# Designing a minibinder for ABC-three component system middle component 2

The target is ABC-three component system middle component 2 from Proteus mirabilis.

Target sequence: MGEIMKKINMENPFNNNIEYGLRAILLLQAMYPKKCDLDLLSYLDYIVVHSGDFDQELCSLHAPIPNRKNEVFIRRSLLENGLKLYSNYCFVKPIYEPNGIFYELTEECEPFLDSLSEEYTKQVKLRAKWVVEKYSLMNLKELKEELKNTTEPVSSEIAFHMSISKEER

Starting binder: MDESIEKLIEFAEFLADELGEFLPEEEAFKEEIKEVIENSKDRKELRRLIIAYVRILIDTILAIQHEYRKEEFEEEEEE

Structure prediction before any mutation:
């Protein structure tokens, strides 16, 4: 284990799609029956992994990010690619609606997710439940404004992206 | 017969390949999966067993990534 960790010391050795896709479908599980598009998942995923910035009683799962602009673009892309990975293996489906693309777990996904037992997965499940409960009364617009105030370099780019999505309606 | 079982087997193989050198008994693991497929008498049980292998592989990947994140936290404290 120690030699393996030294070999991968500066970069994640695994396909990021595995982890990002897993967190996405765990968030979808926690959000059910509320539908989630990729933008909402991106916001919730950020809050989950940096939960210490949003609640004094939680520790963040990921280190603070000094260059948040690059991480935000990468996060959305990794979540999308992760959802594609799990969709290819029949755990999630994209649902195409006039107002956007949403994601729905398959029947196969629920028992798989319930069986996960690794500590990281447990901590993600706990935070997914927490984030859904914390923001259950906010609509998507209110949630986006809340994140704007917390993630200064990210908020302007997220707002631009949402403006583009709105025009496509 | 059941496309979802075939997809689960493909996923287990994909995850094993992703682990690569972090799974030093990779060929033994793949042989175990083959034995489960050949010896299973019930397709519902086969599906359940393959899901369990997928779970183990994902749990292993996450455990290794968790150790990587601990080192990342330590490096940022030194900045």

Every structure and outcome here comes from computation, and none reflects a measured affinity.

## Helix 1 near target I18 and Y89

What does L15F do in the binder's first helix, where L15 rests against target I18? The mutant ranks far worse than the starting design, which remains the template for further replacements. F15 still touches I18, and the small contact changes elsewhere do not explain the drop. The ring may simply be too bulky here.

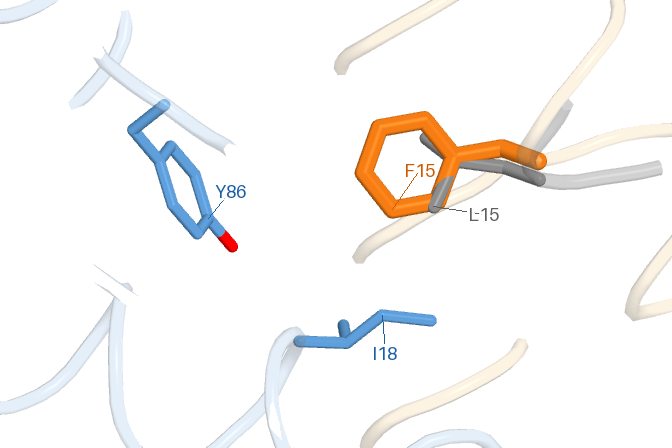
L15F beside target I18 and Y86, with the old side chain in gray, the new one in orange and target residues in blue. These views use one predicted model apiece and draw its polar contacts as dashes; the text counts only contacts that most of the models share.

How does F11L fare, given that binder F11 sits among target Y86, Y89 and F91? The modelled interaction gets weaker. L11 reaches only Y89, suggesting that a smaller, branched side chain cannot cover this aromatic patch as a ring does.

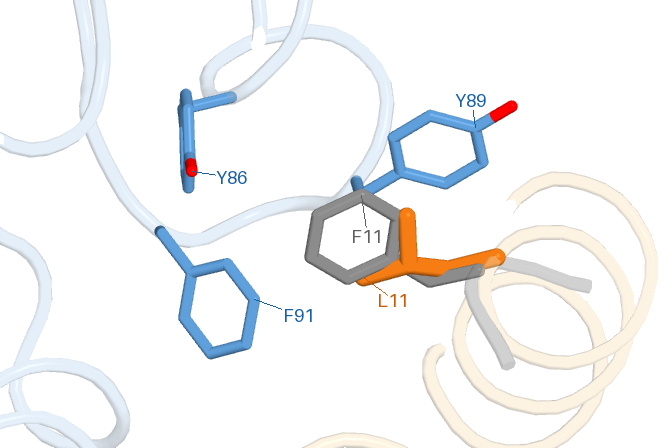
F11L with target Y86, Y89 and F91.

What happens when F11M, E18L and D59V come together? Besides the binder's F11, these replace its E18, which touches target I18 and hydrogen-bonds to the N15 backbone, and its D59 in helix 3, which hydrogen-bonds to target S117 and the E118 backbone. The mutant comes out far behind in the prediction and cannot be placed reliably on the target. Losing both a ring and polar anchors could explain this, but no single replacement can be blamed.

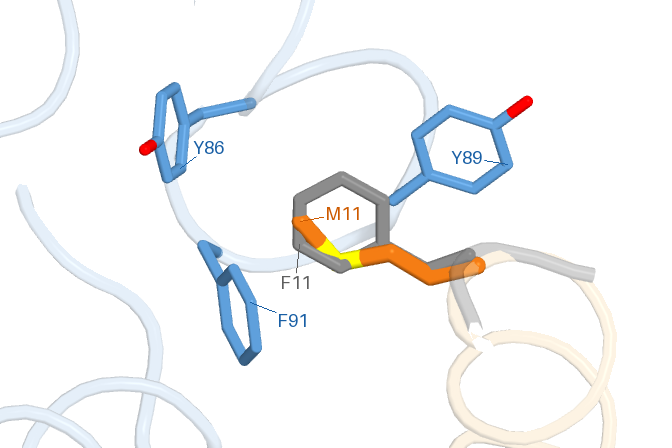
F11M with target Y86, Y89 and F91.

## Along helix 3

What follows from I61M, where binder I61 leans on the target's loop residue F14? The prediction is essentially unchanged, and the template stays. M61 keeps that contact and also reaches target I18, so either nonpolar side chain seems to serve.

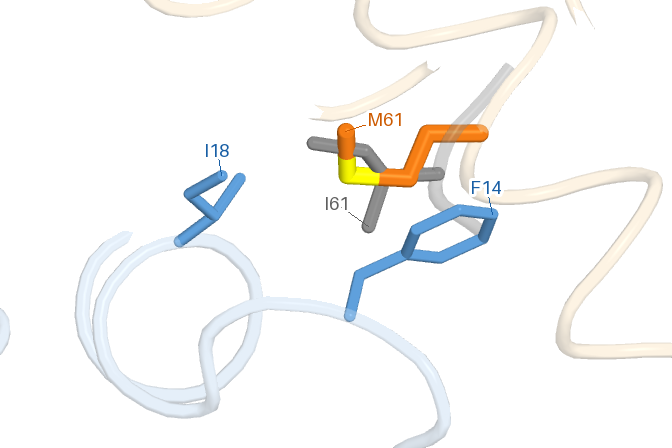
I61M with target F14 and I18.

Does E71Y matter, when binder E71 has no lasting contact with the target? The mutant ranks about the same and is not kept. Y71 finds no regular partner either, probably because it lies outside the contact surface.

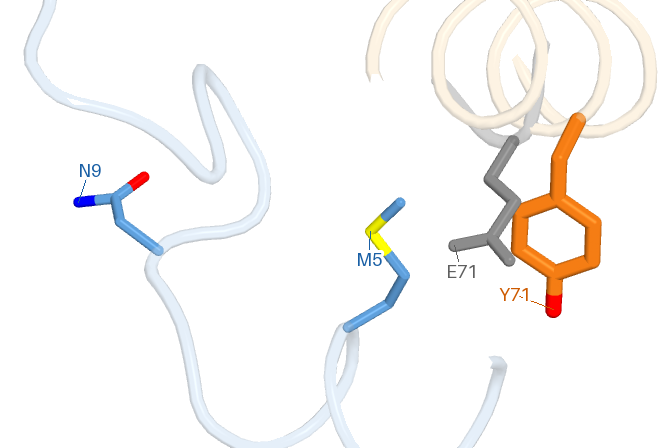
E71Y with target M5 and N9.

## The binder's N-terminal end

What is the effect of S4K early in helix 1, where binder S4 hydrogen-bonds to target E108? The modelled interface improves, and this mutant becomes the template. K4 forms a salt bridge with E108, so matching the acid with a positive charge is the likely benefit. Nearby, binder R47 picks up a salt bridge to target E107.

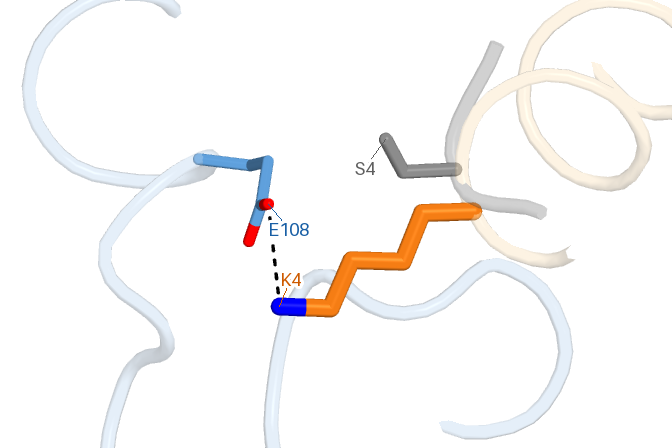
S4K with target E108.

And D2S, in the loop before helix 1, where binder D2 makes no regular target contact? The modelled interaction holds level, and D2 is retained. S2 also stays clear of the target, and the bridge between binder R47 and target E107 disappears without evident cost.

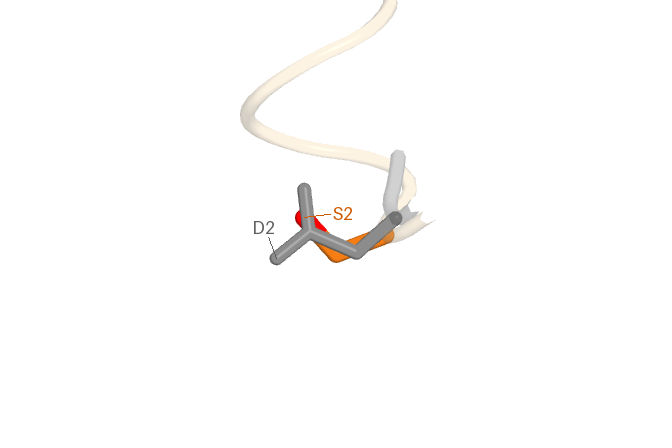
D2S, with no target residue close enough to be drawn.

What does L8W bring to helix 1, where binder L8 touches target F91? This replacement is predicted to improve binding and joins S4K in the template. W8 keeps the F91 contact, extends to target E108 and hydrogen-bonds to the backbone of target Y89. Tryptophan probably suits the site because it pairs a broad nonpolar face with a ring NH that can donate a hydrogen bond.

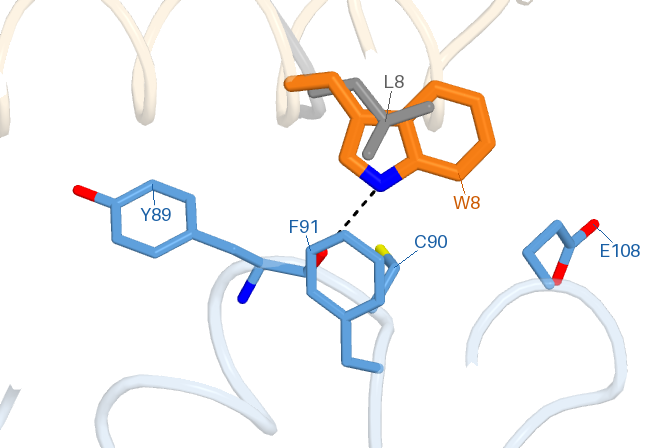
L8W with target Y89, C90, F91 and E108.

## The middle of helix 1

How does the template respond to F11N, now that binder F11 contacts target L85 as well as Y86, Y89 and F91? The modelled interface deteriorates sharply, and the prediction settles on no dependable arrangement of the two proteins. A short polar amide is probably a poor match for this largely nonpolar patch.

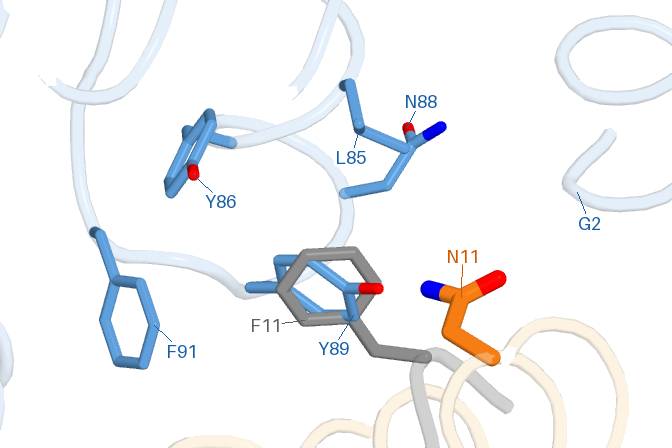
F11N with target L85, Y86, Y89 and F91.

What about F11S, which puts serine in place of that same ring? This mutant ranks far worse than the template. S11 touches only target Y89, and binder F14 and E18 both lose contact with target I18. Removing the ring apparently loosens the neighboring stretch of helix as well.

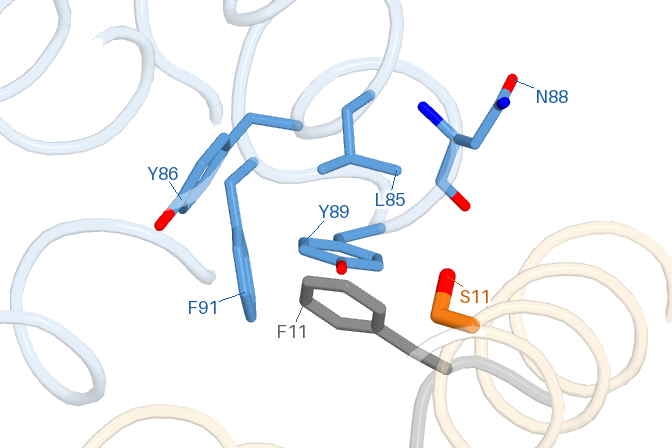
F11S with target L85, Y86, Y89 and F91.

## Helix 3 near target E19 and residues 112–120

What do L62M, Q65R and H66Q do together? Binder L62 lies against target L22 and Y120, Q65 hydrogen-bonds to target N12 and touches target F14, and H66 only grazes target E119 and Y120. The modelled interaction gets stronger, and all three enter the template.

M62 keeps the leucine's partners and adds target E19 and E118. R65 forms a salt bridge with target E19 and a hydrogen bond to the backbone of target E11, while Q66 settles against Y120. Charge pairing and closer packing may both help, but the gain cannot be assigned to any one replacement.

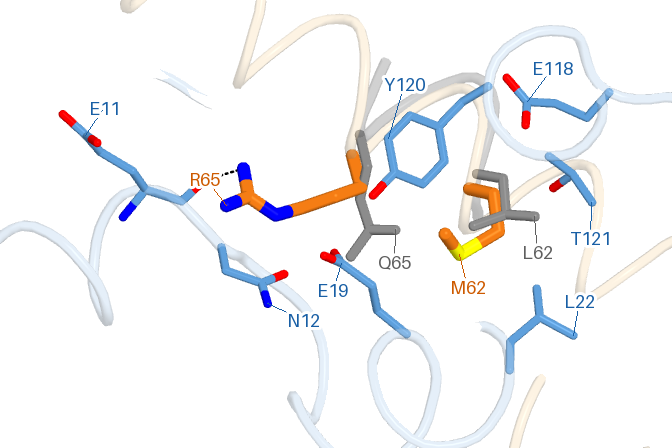
L62M and Q65R with target E11, N12, E19, L22, E118 and Y120.

Does R55K change things, where binder R55 runs along target F112, S115 and L116? The mutant comes out level in the prediction, so R55 stays. K55 preserves those contacts and hydrogen-bonds to target S117 and the S115 backbone. Such bonds may gain little if they merely replace bonds to water.

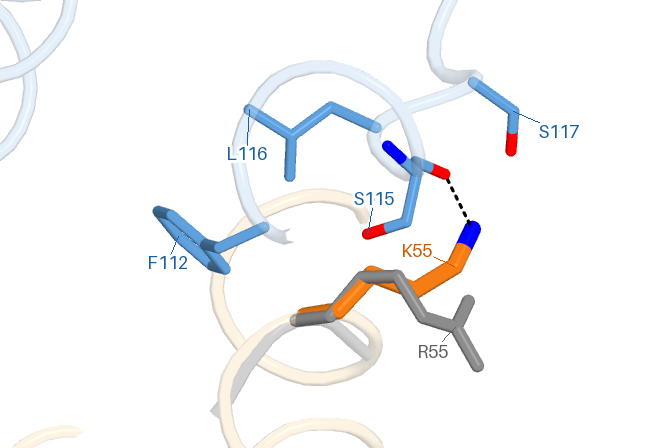
R55K with target F112, S115, L116 and S117.

What comes of A63E, with binder A63 resting against target E118? The ranking hardly moves, and the template is unchanged. E63 only brushes E118, suggesting that the new acid can point away and avoid much of the repulsion.

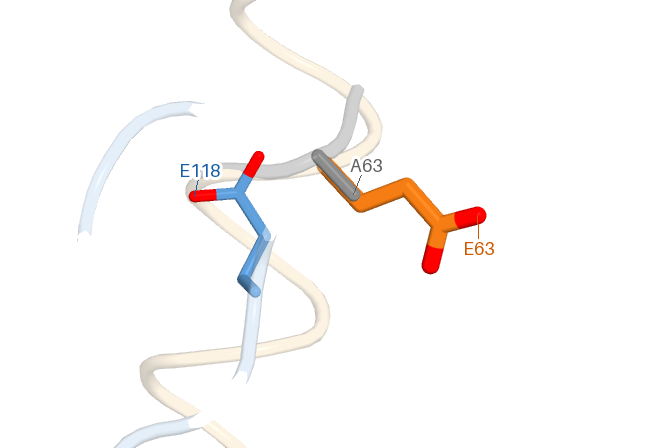
A63E with target E118.

How do F14Y, V54I and R55K fare as a set? Binder F14, in helix 1, touches target I18 and L85, V54 touches target F91 and F112, and R55 lies along target F112, S115 and L116. Predicted binding is about the same, and none is carried forward. Each new residue keeps the old contacts, with Y14 adding a hydrogen bond to target N15 and K55 repeating its bonds to S115 and S117. These conservative changes appear to preserve the fit, though small effects could cancel.

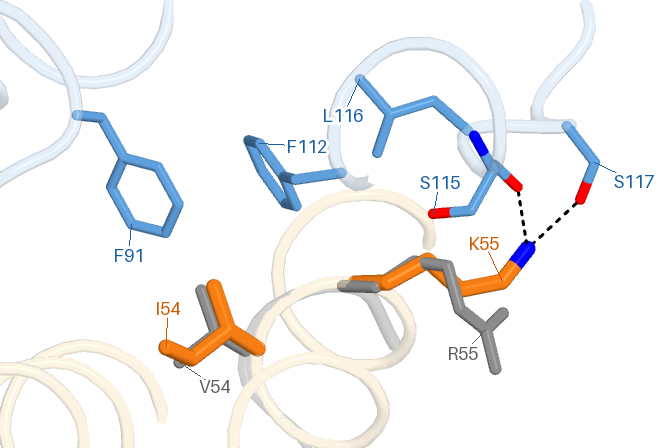
R55K and V54I with target F91, F112, S115, L116 and S117.

## Helix 1 along target residues 85–91

What does F11Y do to the ring lying among target L85, Y86, Y89 and F91? The modelled interface is about as good as before, and the template keeps F11. Y11 maintains all those contacts and adds a hydrogen bond to Y86. Set beside the leucine, asparagine and serine mutants, this suggests that the aromatic ring is what counts.

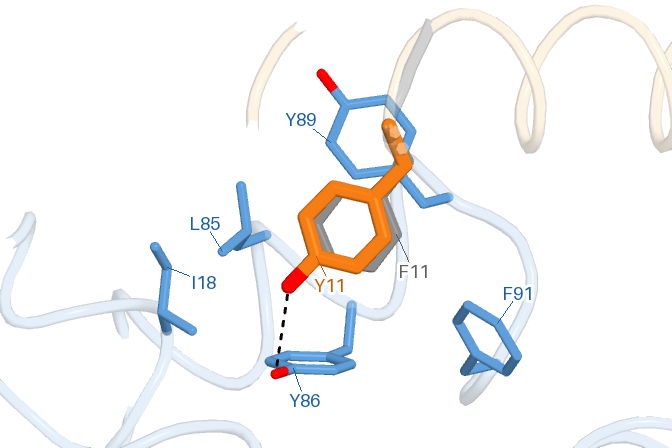
F11Y with target L85, Y86, Y89 and F91.

What is the result of K7M, where binder K7 lies against target Y89 and C90? It is predicted to impair binding. M7 keeps only the C90 contact. Binder W8 loses its hydrogen bond to the Y89 backbone and its contact with E108, while binder F11 loses target L85. Lysine may therefore help seat this part of the helix.

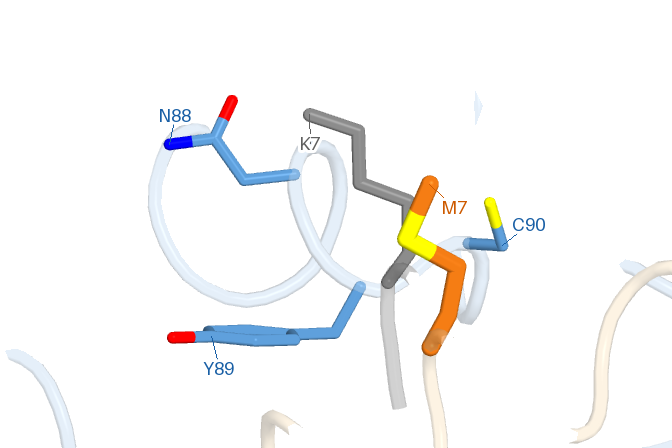
K7M with target N88, Y89 and C90.

What happens with E10D, F11R and F14L combined? Binder E10 just skims target Y89, F11 occupies the aromatic patch, and F14 touches target I18 and L85. The mutant falls far behind in the prediction, and the binder shifts on the target. D10 has no regular partner, R11 contacts target N88 and Y89, L14 moves to N88, and binder K4 loses its salt bridge to E108. Losing both rings plausibly unseats the helix, though the individual effects cannot be separated.

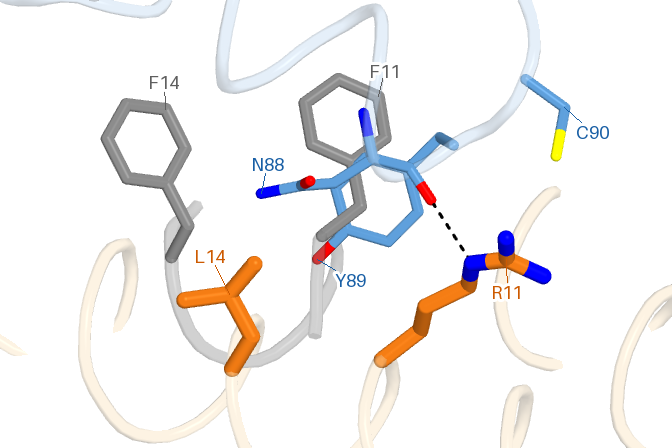
F11R and F14L with target N88, Y89 and C90, the old binder overlaid on the new pose.

## The whole interface

The best design carries S4K, L8W, L62M, Q65R and H66Q. It ranks far better than the starting binder, and its interface is predicted with confidence.

Final binder: MDEKIEKWIEFAEFLADELGEFLPEEEAFKEEIKEVIENSKDRKELRRLIIAYVRILIDTIMAIRQEYRKEEFEEEEEE

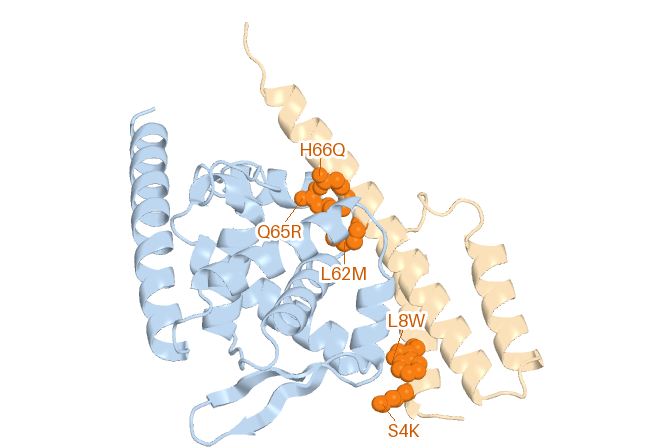
The final complex, with the target in pale blue, the binder in pale orange and side chains that differ from the start as orange spheres.

On binder helix 1, the predictions favor lysine at position 4 facing target E108, lysine at 7 beside Y89 and C90, and tryptophan at 8 against F91 and the Y89 backbone. Position 11 calls for phenylalanine or tyrosine among target L85, Y86, Y89 and F91. Beside target I18, they support leucine at 15 and are consistent with an aromatic ring at 14.

On helix 3, the favored design lays nonpolar residues at 54, 58 and 61 across target F91, F112, L116, L22, F14 and I18, while binder D59 hydrogen-bonds to the loop at S117 and E118. Arginine or lysine serves at 55. M62, R65 and Q66 are favored as a group, providing packing around target L22 and Y120 and a positive charge for E19.

The predictions argue against leucine or small polar residues at binder position 11, phenylalanine at 15 and methionine at 7. They show little to gain from the replacements tried at 2, 63 and 71, and an extra hydrogen bond does not by itself make a design rank better.